Computed swaps in a 64-residue minibinder against a Butyricimonas sigma-70 factor

The target is an RNA polymerase sigma-70 factor from Butyricimonas, possibly a single domain of it; sigma factors guide RNA polymerase to promoters. Target sequence: MRINEQDLLQKLGHGDTHAFALLFQHYYRDLVLYAGSYIKDITVCEDIVQELFIKLWTERAEVRNILSLKSFLLKSVQNSCLSQIRHEGIKNKYMILKSMDDLNMCKETEEYILYSELNDRLQEAMSYLTETQRQCFEMNKIRGLKQREIAEKLNMPLRTVELRIAEALKILKQHLREYFVLVLFLLLS
The binder is a minibinder of 64 residues. Starting sequence: DNPMIIKILKRLGNLLPPDDDEEAIKLFEKAEKEPTKENVFKVFEKMYGPEDAKEFRKAYEKAQ

Predicted structure:
């Protein structure tokens, strides 16, 4: 089933429910699969994509300004997935605190604060990285890509990727030293 | 039965050692499995060197 994206966007902007249905049918499965690269729970992926299309319909008068619907939809799914991951982290923190109501929370609360401090210090350390250092580090250490894969994706020499990661690790080590000392003091006490 | 310390050590072990530093990786893995004072100190010494480890030991003894 071939579609004329520009034609369907014009019709959608005028409230054409058939145009909306065709756009939904054309993109739905691919967007759910794309969301699946971020989130393992397929029900959450489907909810994200469904809410995106509800928003697309609700704001349809403004869709005519979209230069590439495919790019807009992919970016929107990515942003929603990243927001969901951040929200789930906050929910987990909140759920830990609530589950401590019936227990003595003092010790576990201190450990939770210590883990939160790690996250804050890591984020601060990351702010000292250049754009390329950050890209290479995140692709290697967070996304798990090998250095050769990073070099290919970024169109960089392998030796440059190796250097950027080594530079990033040096910076992170320096900024996390005091935190590591704190962890040692708590363990030694 | 100290899951937050283990989570901290796991995260540091995933981020800090270079991919080709097998000694550092193994030291982190050991500390993750058995987070004792000795095992975590060995990780610190490996990551920051003997001079920083000596400085920490002096600071710890002074705090006693």
């Amino acid at each position: 089933m071939r579609i004329n994206e520009q034609d369907l966007l014009q019709k959608l902007g005028h409230g054409d429910t058939h145009a909306f249905a065709l756009l939904f049918q054309h993109y739905y499965r691919d967007l759910v699969l794309y969301a699946g690269s971020y989130i393992k729970d397929i029900t959450v992926c489907e909810d994200i994509v469904q809410e995106l299309f509800i928003k697309l319909w609700t704001e349809r008068a403004e869709v005519r300004n979209i230069l590439s619907l495919k790019s807009f939809l992919l970016k929107s799914v990515q942003n929603s997935c990243l927001s969901q991951i951040r929200h789930e982290g906050i929910k987990n923190k909140y759920m830990i605190l609530k589950s401590m109501d019936d227990l003595n929370m003092c010790k576990e609360t201190e450990e939770y604060i210590l883990y939160s401090e790690l996250n804050d210090r890591l984020q601060e350390a990351m702010s000292y990285l250049t754009e390329t250092q950050r890209q290479c580090f995140e692709m290697n250490k967070i996304r798990g890509l090998k250095q050769r894969e990073i070099a290919e994706k970024l169109n960089m020499p392998l030796r440059t990727v190796e250097l950027r990661i080594a530079e990033a690790l040096k910076i992170l080590k320096q900024h996390l030293r005091e935190y590591f000392v704190l962890v040692l003091f708590l363990l030694l006490s | 039965d100290n899951p937050m310390i283990i989570k901290i050590l796991k995260r540091l072990g995933n981020l800090l050692p270079p991919d080709d530093d097998e000694e550092a990786i193994k030291l982190f893995e050991k500390a993750e499995k058995e987070p004792t004072k000795e095992n975590v100190f060995k990780v610190f010494e490996k990551m920051y060197g003997p001079e920083d480890a000596k400085e920490f030991r002096k600071a710890y003894e002074k705090a006693q």

Structures and outcomes alike are computed, not measured: each verdict on binding rests on how a structure prediction model judged the modelled interface. The site is mostly helical and largely nonpolar. One part is lined by the target's Leu114, Tyr115, Leu118 and Leu122, another by its Leu172, Phe180, Val181, Leu184 and Leu187. Charged and polar groups sit among them, notably the target's Glu111, Lys141, Lys173 and Arg177. In the starting model, binder helix 1 lies along the first part and reaches toward Phe180, while helices 2, 3 and 4 cover much of the second. The starting design is the first working design.

Trial 1 tests F28Y. Against the target, the F28Y variant is predicted to perform far worse than the working design, which stays unchanged. Phe28, on binder helix 2, rests against the target's Phe180. With Tyr28 the model no longer settles on a placement at the site. The swap keeps the aromatic ring and adds a hydroxyl, so a likely reason is that this nonpolar contact tolerates added polarity poorly.

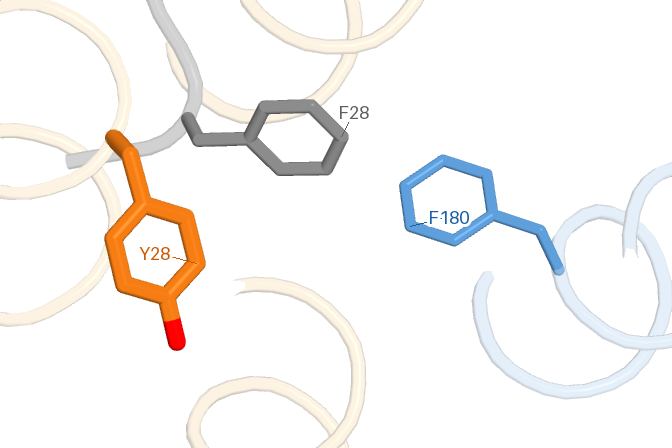
Close-up of F28Y, with the old side chain in gray, the new one in orange and the target's Phe180 in blue. Throughout, dashed lines are the polar contacts of just the one model drawn; some don't hold up in repeat predictions, and the text doesn't count them.

Trial 2 tests L12K. In simulations of the complex with the target, the L12K variant is predicted to bind far less favorably than the working design, which is kept. Leu12, on binder helix 1, also packs against the target's Phe180. Lys12 leaves the model without a dependable pose. A charged side chain in place of a greasy one probably suits this nonpolar spot badly.

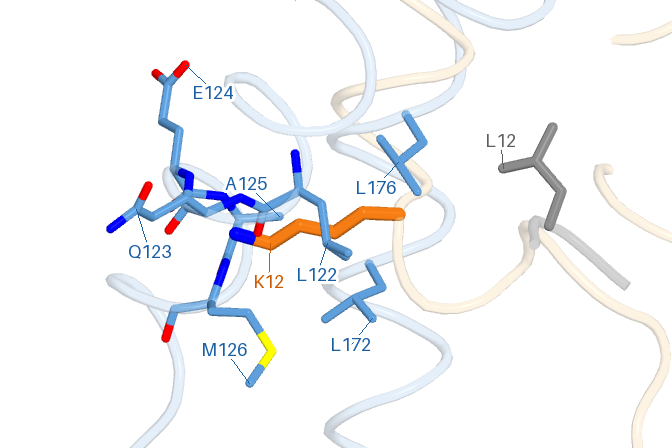
Close-up of L12K, with the variant laid onto the earlier design's pose and the target's Leu122, Gln123, Glu124, Ala125, Met126, Leu172 and Leu176 drawn.

Trial 3 evaluates D52A. This binder is predicted to bind far more weakly than the working design, which carries on. Asp52, on binder helix 4, forms a salt bridge with the target's Arg177. Ala52 has no charge to offer, and the predicted placement becomes unreliable. Loss of that charge pairing is the probable cause.

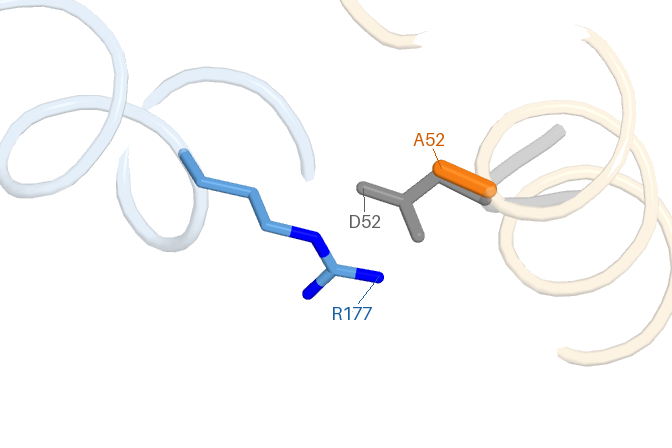
Close-up of D52A, with the variant laid onto the earlier design's pose and the target's Arg177 drawn.

Trial 4 combines N2G + L12I + L16Q + F41I. Given these four swaps, the model would expect binding that is greatly diminished, so the working design is retained. Asn2, in the binder's leading loop, hydrogen-bonds to the target's Glu111. On helix 1, Leu12 packs on Phe180 and Leu16 on Leu172, Lys173 and Leu176, while Phe41 on helix 3 only grazes Leu184. No trustworthy pose replaces these contacts. Gln16 brings polarity to a mostly nonpolar patch, which may contribute, but the four effects cannot be separated.

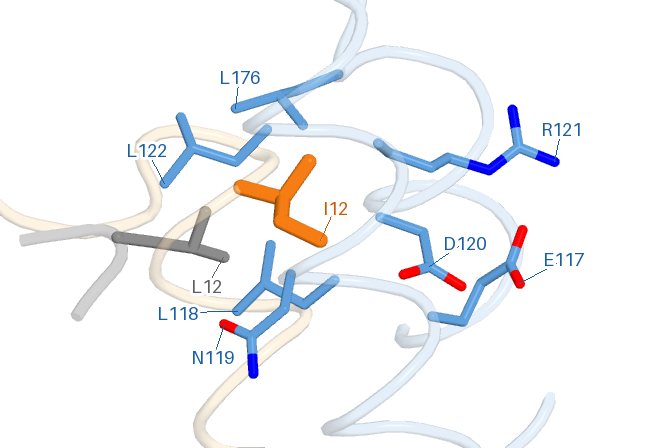
Close-up of L12I from the four-swap variant, laid onto the earlier design's pose, with the target's Glu117, Leu118, Asn119, Asp120, Arg121, Leu122 and Leu176 drawn.

Trial 5 tests N14Q. Against the target, the N14Q variant is predicted to perform about on par with the working design, which is not replaced. Asn14, on binder helix 1, lies at the edge of the target's Lys141. The longer Gln14 side chain hydrogen-bonds to the backbone of Lys141, and the binder's Leu16 gains contact with Phe180. The contacts do not explain why these additions bring no predicted gain.

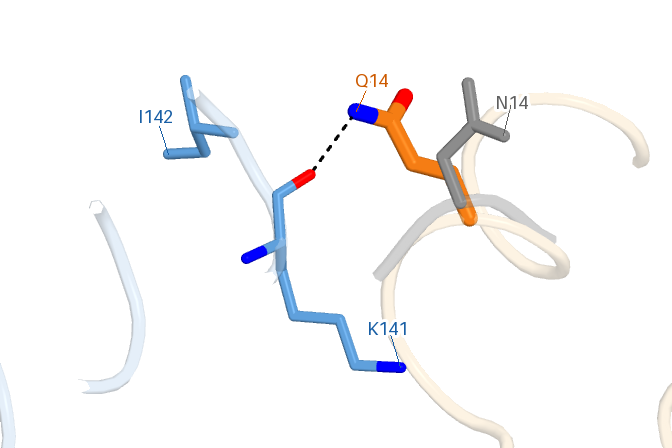
Close-up of N14Q, with the target's Lys141 and Ile142 drawn.

Trial 6 combines I5A + M47I. In simulations of the complex with the target, the I5A + M47I variant is predicted to bind more favorably than the working design and takes its place. Ile5, on binder helix 1, packs on the target's Leu187; the smaller Ala5 touches both Leu186 and Leu187. On helix 3, Ile47 keeps Met47's packing on Lys173 and its backbone hydrogen bond to that residue. The binder also shifts: Met4 and Ile8 gain nonpolar contacts, while Leu16 and Phe44 lose some. The smaller side chain at position 5 may allow a closer fit, though the two swaps are not tested apart.

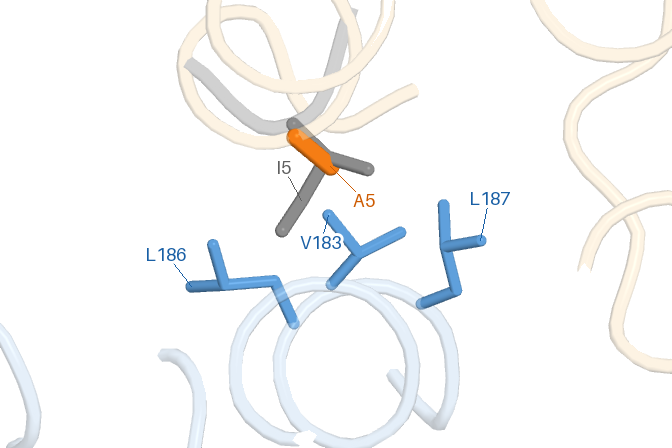
Close-up of I5A, with the old binder laid onto the new pose and the target's Val183, Leu186 and Leu187 drawn.

Trial 7 evaluates N14L + Y48L + E61L + A63V. This binder is predicted to bind far more weakly than the working design, which remains in place. Leu14 packs on the target's Lys141 and Ile142, and Val63, on helix 4, reaches Phe185. Glu61 has no steady target contact, nor does Leu61. On helix 3, Tyr48 hydrogen-bonds to the backbone of Lys173 and packs on Lys173, Arg177 and Phe180; Leu48 keeps only Phe180. Leucine cannot make Tyr48's side-chain hydrogen bond, a plausible part of the loss, but the pose also moves and no swap is isolated.

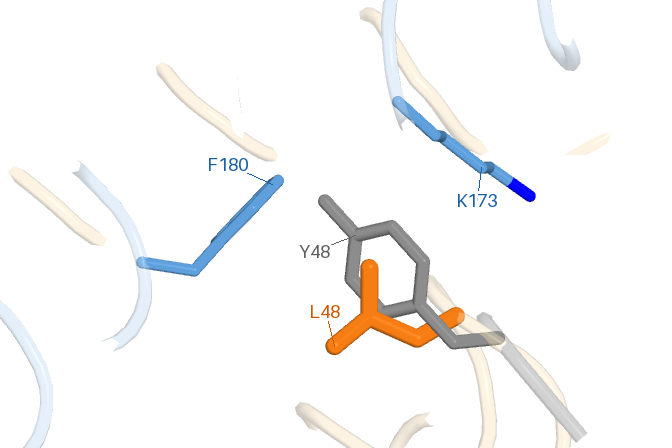
Close-up of Y48L, with the old binder laid onto the new pose and the target's Lys173 and Phe180 drawn.

Trial 8 combines P35V + E61L. Given these two swaps, the model would expect binding that is greatly diminished, and the working design stands. Pro35, in a binder loop, lies at the margin of the target's Leu187, and Val35 packs on it more fully. Position 61 again has no steady contact. The pose shifts, and helix 1 gives up contacts from Leu9, Leu12 and Leu15 to Val183, Leu176 and Phe137. Those losses fit the result, but the contacts do not show which swap causes them.

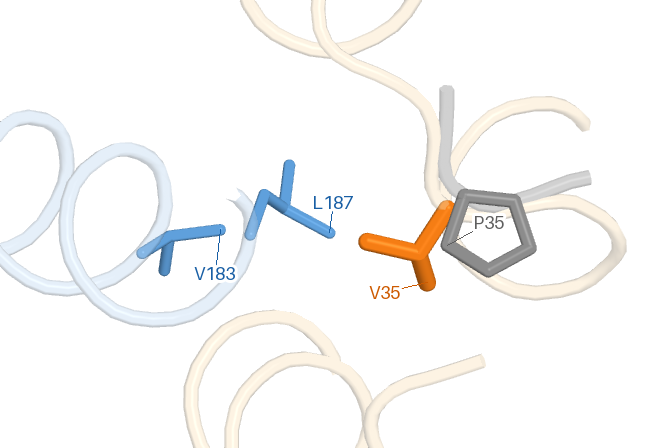
Close-up of P35V, with the old binder laid onto the new pose and the target's Val183 and Leu187 drawn.

Trial 9 tests K7E. Against the target, the K7E variant is predicted to perform better than the working design and replaces it. Lys7, on binder helix 1, has no steady contact in that design, and Glu7 only skims the target's Tyr115. The pose shifts, with Ile6 gaining Leu187, Ile8 gaining Tyr115 and Leu9 gaining Phe180, while Met4, Ile8 and Leu9 each lose a contact. The charge reverses, but the direct contacts are too slight to explain the gain.

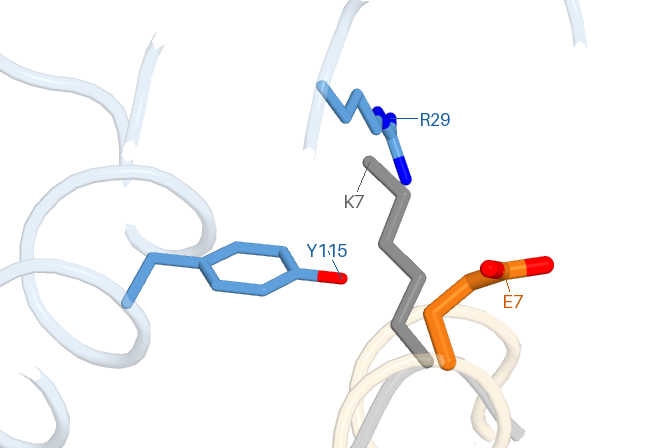
Close-up of K7E, with the old binder laid onto the new pose and the target's Arg29 and Tyr115 drawn.

Trial 10 tests N2L. In simulations of the complex with the target, the N2L variant is predicted to bind far less favorably than the working design, which is kept. Asn2 now lies close to the target's Leu186 and Leu187. Leu2 packs on Leu187, but the pose moves, and Ala5 and Ile6 both lose that same residue. The new nonpolar side chain may simply compete with its neighbors for one greasy surface.

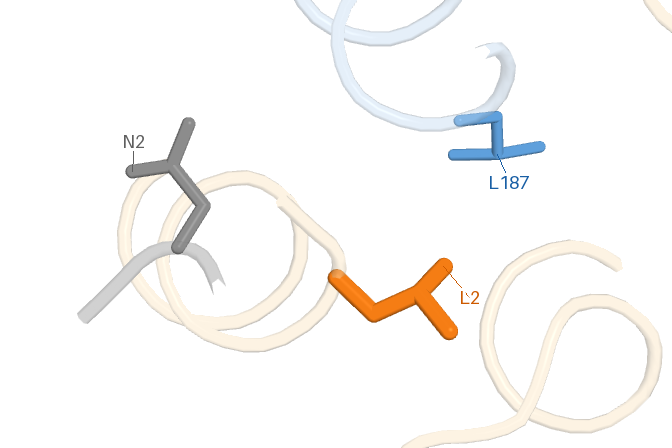
Close-up of N2L, with the old binder laid onto the new pose and the target's Leu187 drawn.

Trial 11 evaluates N2R + I8L + I47M. This binder is predicted to bind more strongly than the working design and succeeds it. Arg2 packs on the target's Lys107, Leu186 and Leu187 and hydrogen-bonds to Ser189 and to the backbone of Leu186 and Ser189, despite the like charge of Lys107. Leu8 keeps Leu114, Tyr115 and Val183 but gives up Tyr179. Met47 still packs on Lys173 and Phe180 and adds a backbone hydrogen bond to Lys173. Arginine's long, polar side chain probably helps by reaching these partners, though the swaps are tested only together.

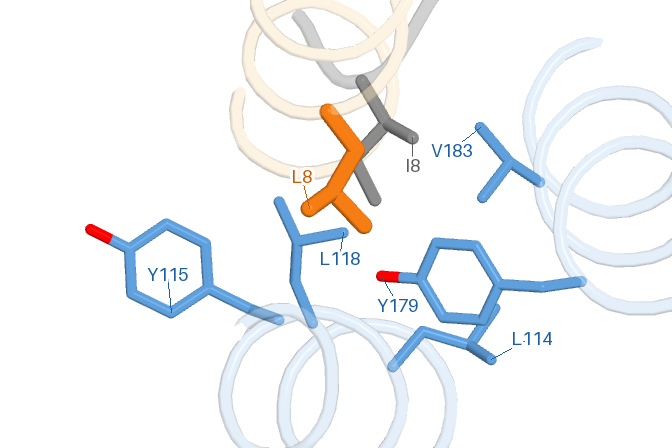
Close-up of I8L, with the target's Leu114, Tyr115, Leu118, Tyr179 and Val183 drawn.

Trial 12 combines R2K + P3D + L16F + A31K. Given these four swaps, the model would expect binding that is greatly diminished, and the working design holds. Arg2 has the contacts just described, and Leu16 packs on the target's Leu172, Lys173 and Phe180. Pro3 has no steady contact, and Ala31, on helix 2, only grazes Leu187. The variant yields no reliable pose. Phe16 is nonpolar but bulkier than leucine, so crowding is possible; the trial cannot assign blame.

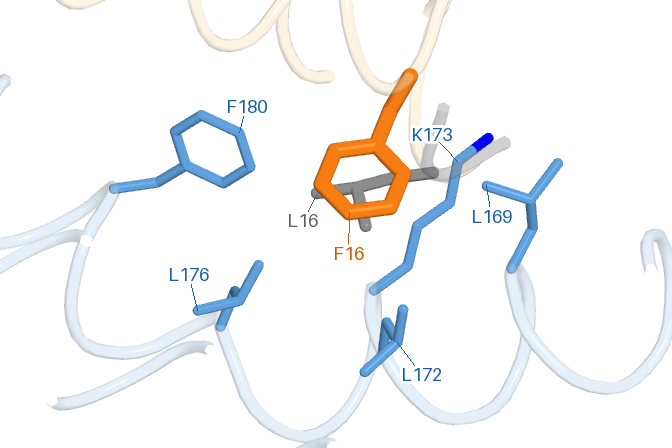
Close-up of L16F, with the target's Leu169, Leu172, Lys173, Leu176 and Phe180 drawn.

Trial 13 combines L16D + P35K + K37R + D52R. Against the target, this variant is predicted to perform far worse than the working design, which is retained. Leu16, Pro35 and Lys37 all pack on target residues, the latter two on Leu187 and Leu188, and Asp52 pairs with Arg177. The model finds no secure placement for the new side chains. Arg52 would bring like charge to Arg177, a probable handicap, although the other three swaps may matter too.

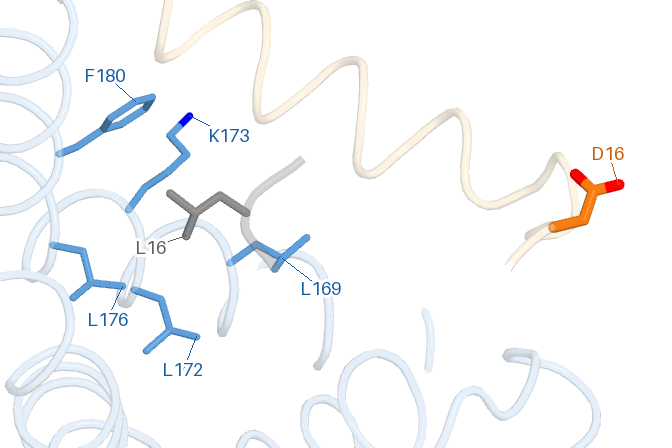
Close-up of L16D, with the variant laid onto the earlier design's pose and the target's Leu169, Leu172, Lys173, Leu176 and Phe180 drawn.

Trial 14 combines R11I + N14H + F44M + A59E. In simulations of the complex with the target, this variant is predicted to bind more favorably than the working design and replaces it. Ile11 keeps Arg11's packing on the target's Leu118. His14 hydrogen-bonds to Lys141 through its own backbone and, through its side chain, to the backbone of Lys141. Met44, on helix 3, holds Val181 and Leu184 and adds Phe180, while Glu59, like Ala59, merely brushes Phe185. Nonpolar side chains at 11 and 44 suit their greasy neighbors, which may help, but the gain belongs to the group.

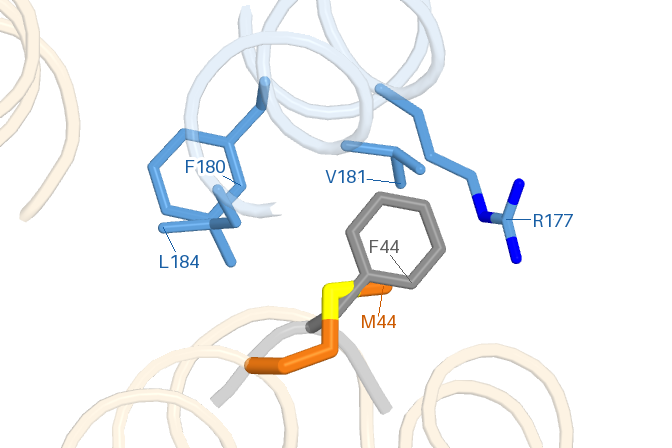
Close-up of F44M, with the target's Arg177, Phe180, Val181 and Leu184 drawn.

Trial 15 evaluates D52M + F56L. This binder is predicted to bind more weakly than the working design, which is left as it was. Met52 still packs on the target's Arg177 but loses the salt bridge. Leu56, also on helix 4, keeps Val181 and Phe185 but loses Leu184 and Leu188. The missing charge and the smaller side chain could each contribute.

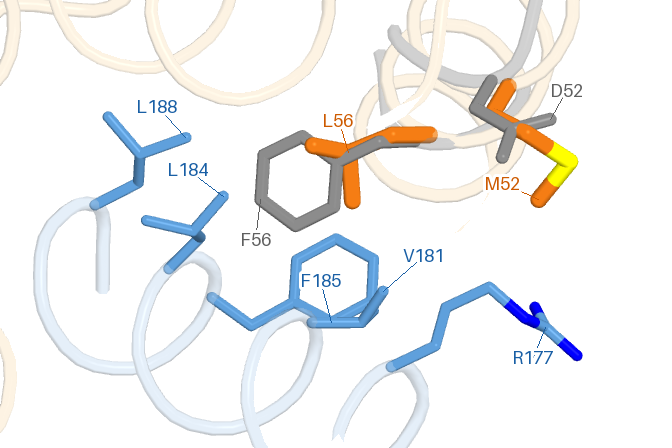
Close-up of D52M + F56L, with the target's Arg177, Val181, Leu184, Phe185 and Leu188 drawn.

The best design overall is the one from trial 14, predicted to bind far better than the start. It differs by N2R, I5A, K7E, I8L, R11I, N14H, F44M and A59E; position 47 is methionine again. Final sequence: DRPMAIELLKILGHLLPPDDDEEAIKLFEKAEKEPTKENVFKVMEKMYGPEDAKEFRKEYEKAQ

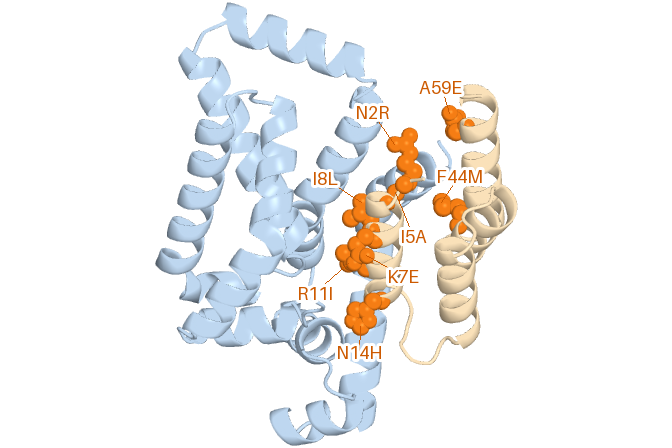
The whole final complex, with the target in pale blue, the binder in pale orange and the side chains that differ from the start as orange spheres.

For this target, the predictions favor a binder with a nonpolar core and a few well-placed polar groups. The clearest lessons come from swaps made alone. Position 28 favors phenylalanine over tyrosine against Phe180, and position 12 favors leucine over lysine. Position 52 favors an acid facing Arg177: alanine fails alone, and arginine and methionine both appear in weaker combinations. Position 2 disfavors leucine, while arginine, with its polar reach, belongs to an improved group.

Other lessons are more tentative. Leucine at 16 looks worth keeping, since glutamine, phenylalanine and aspartate all occur in failed groups. Tyrosine at 48 and phenylalanine at 56 also look worth keeping, each replaced by leucine only in a weaker combination. Alanine at 5, leucine at 8, isoleucine at 11 and methionine at 44 are compatible with predicted gains, as is either methionine or isoleucine at 47. Position 14 accepts polar side chains near Lys141, but an added hydrogen bond there does not guarantee improvement. Glutamate at 7 is favored over lysine, for reasons the contacts leave open. Above all, the predictions advise against putting charge into the greasy contacts or removing the acid that meets Arg177, and they show that extra nonpolar contact does not help if the rest of the binder shifts out of place.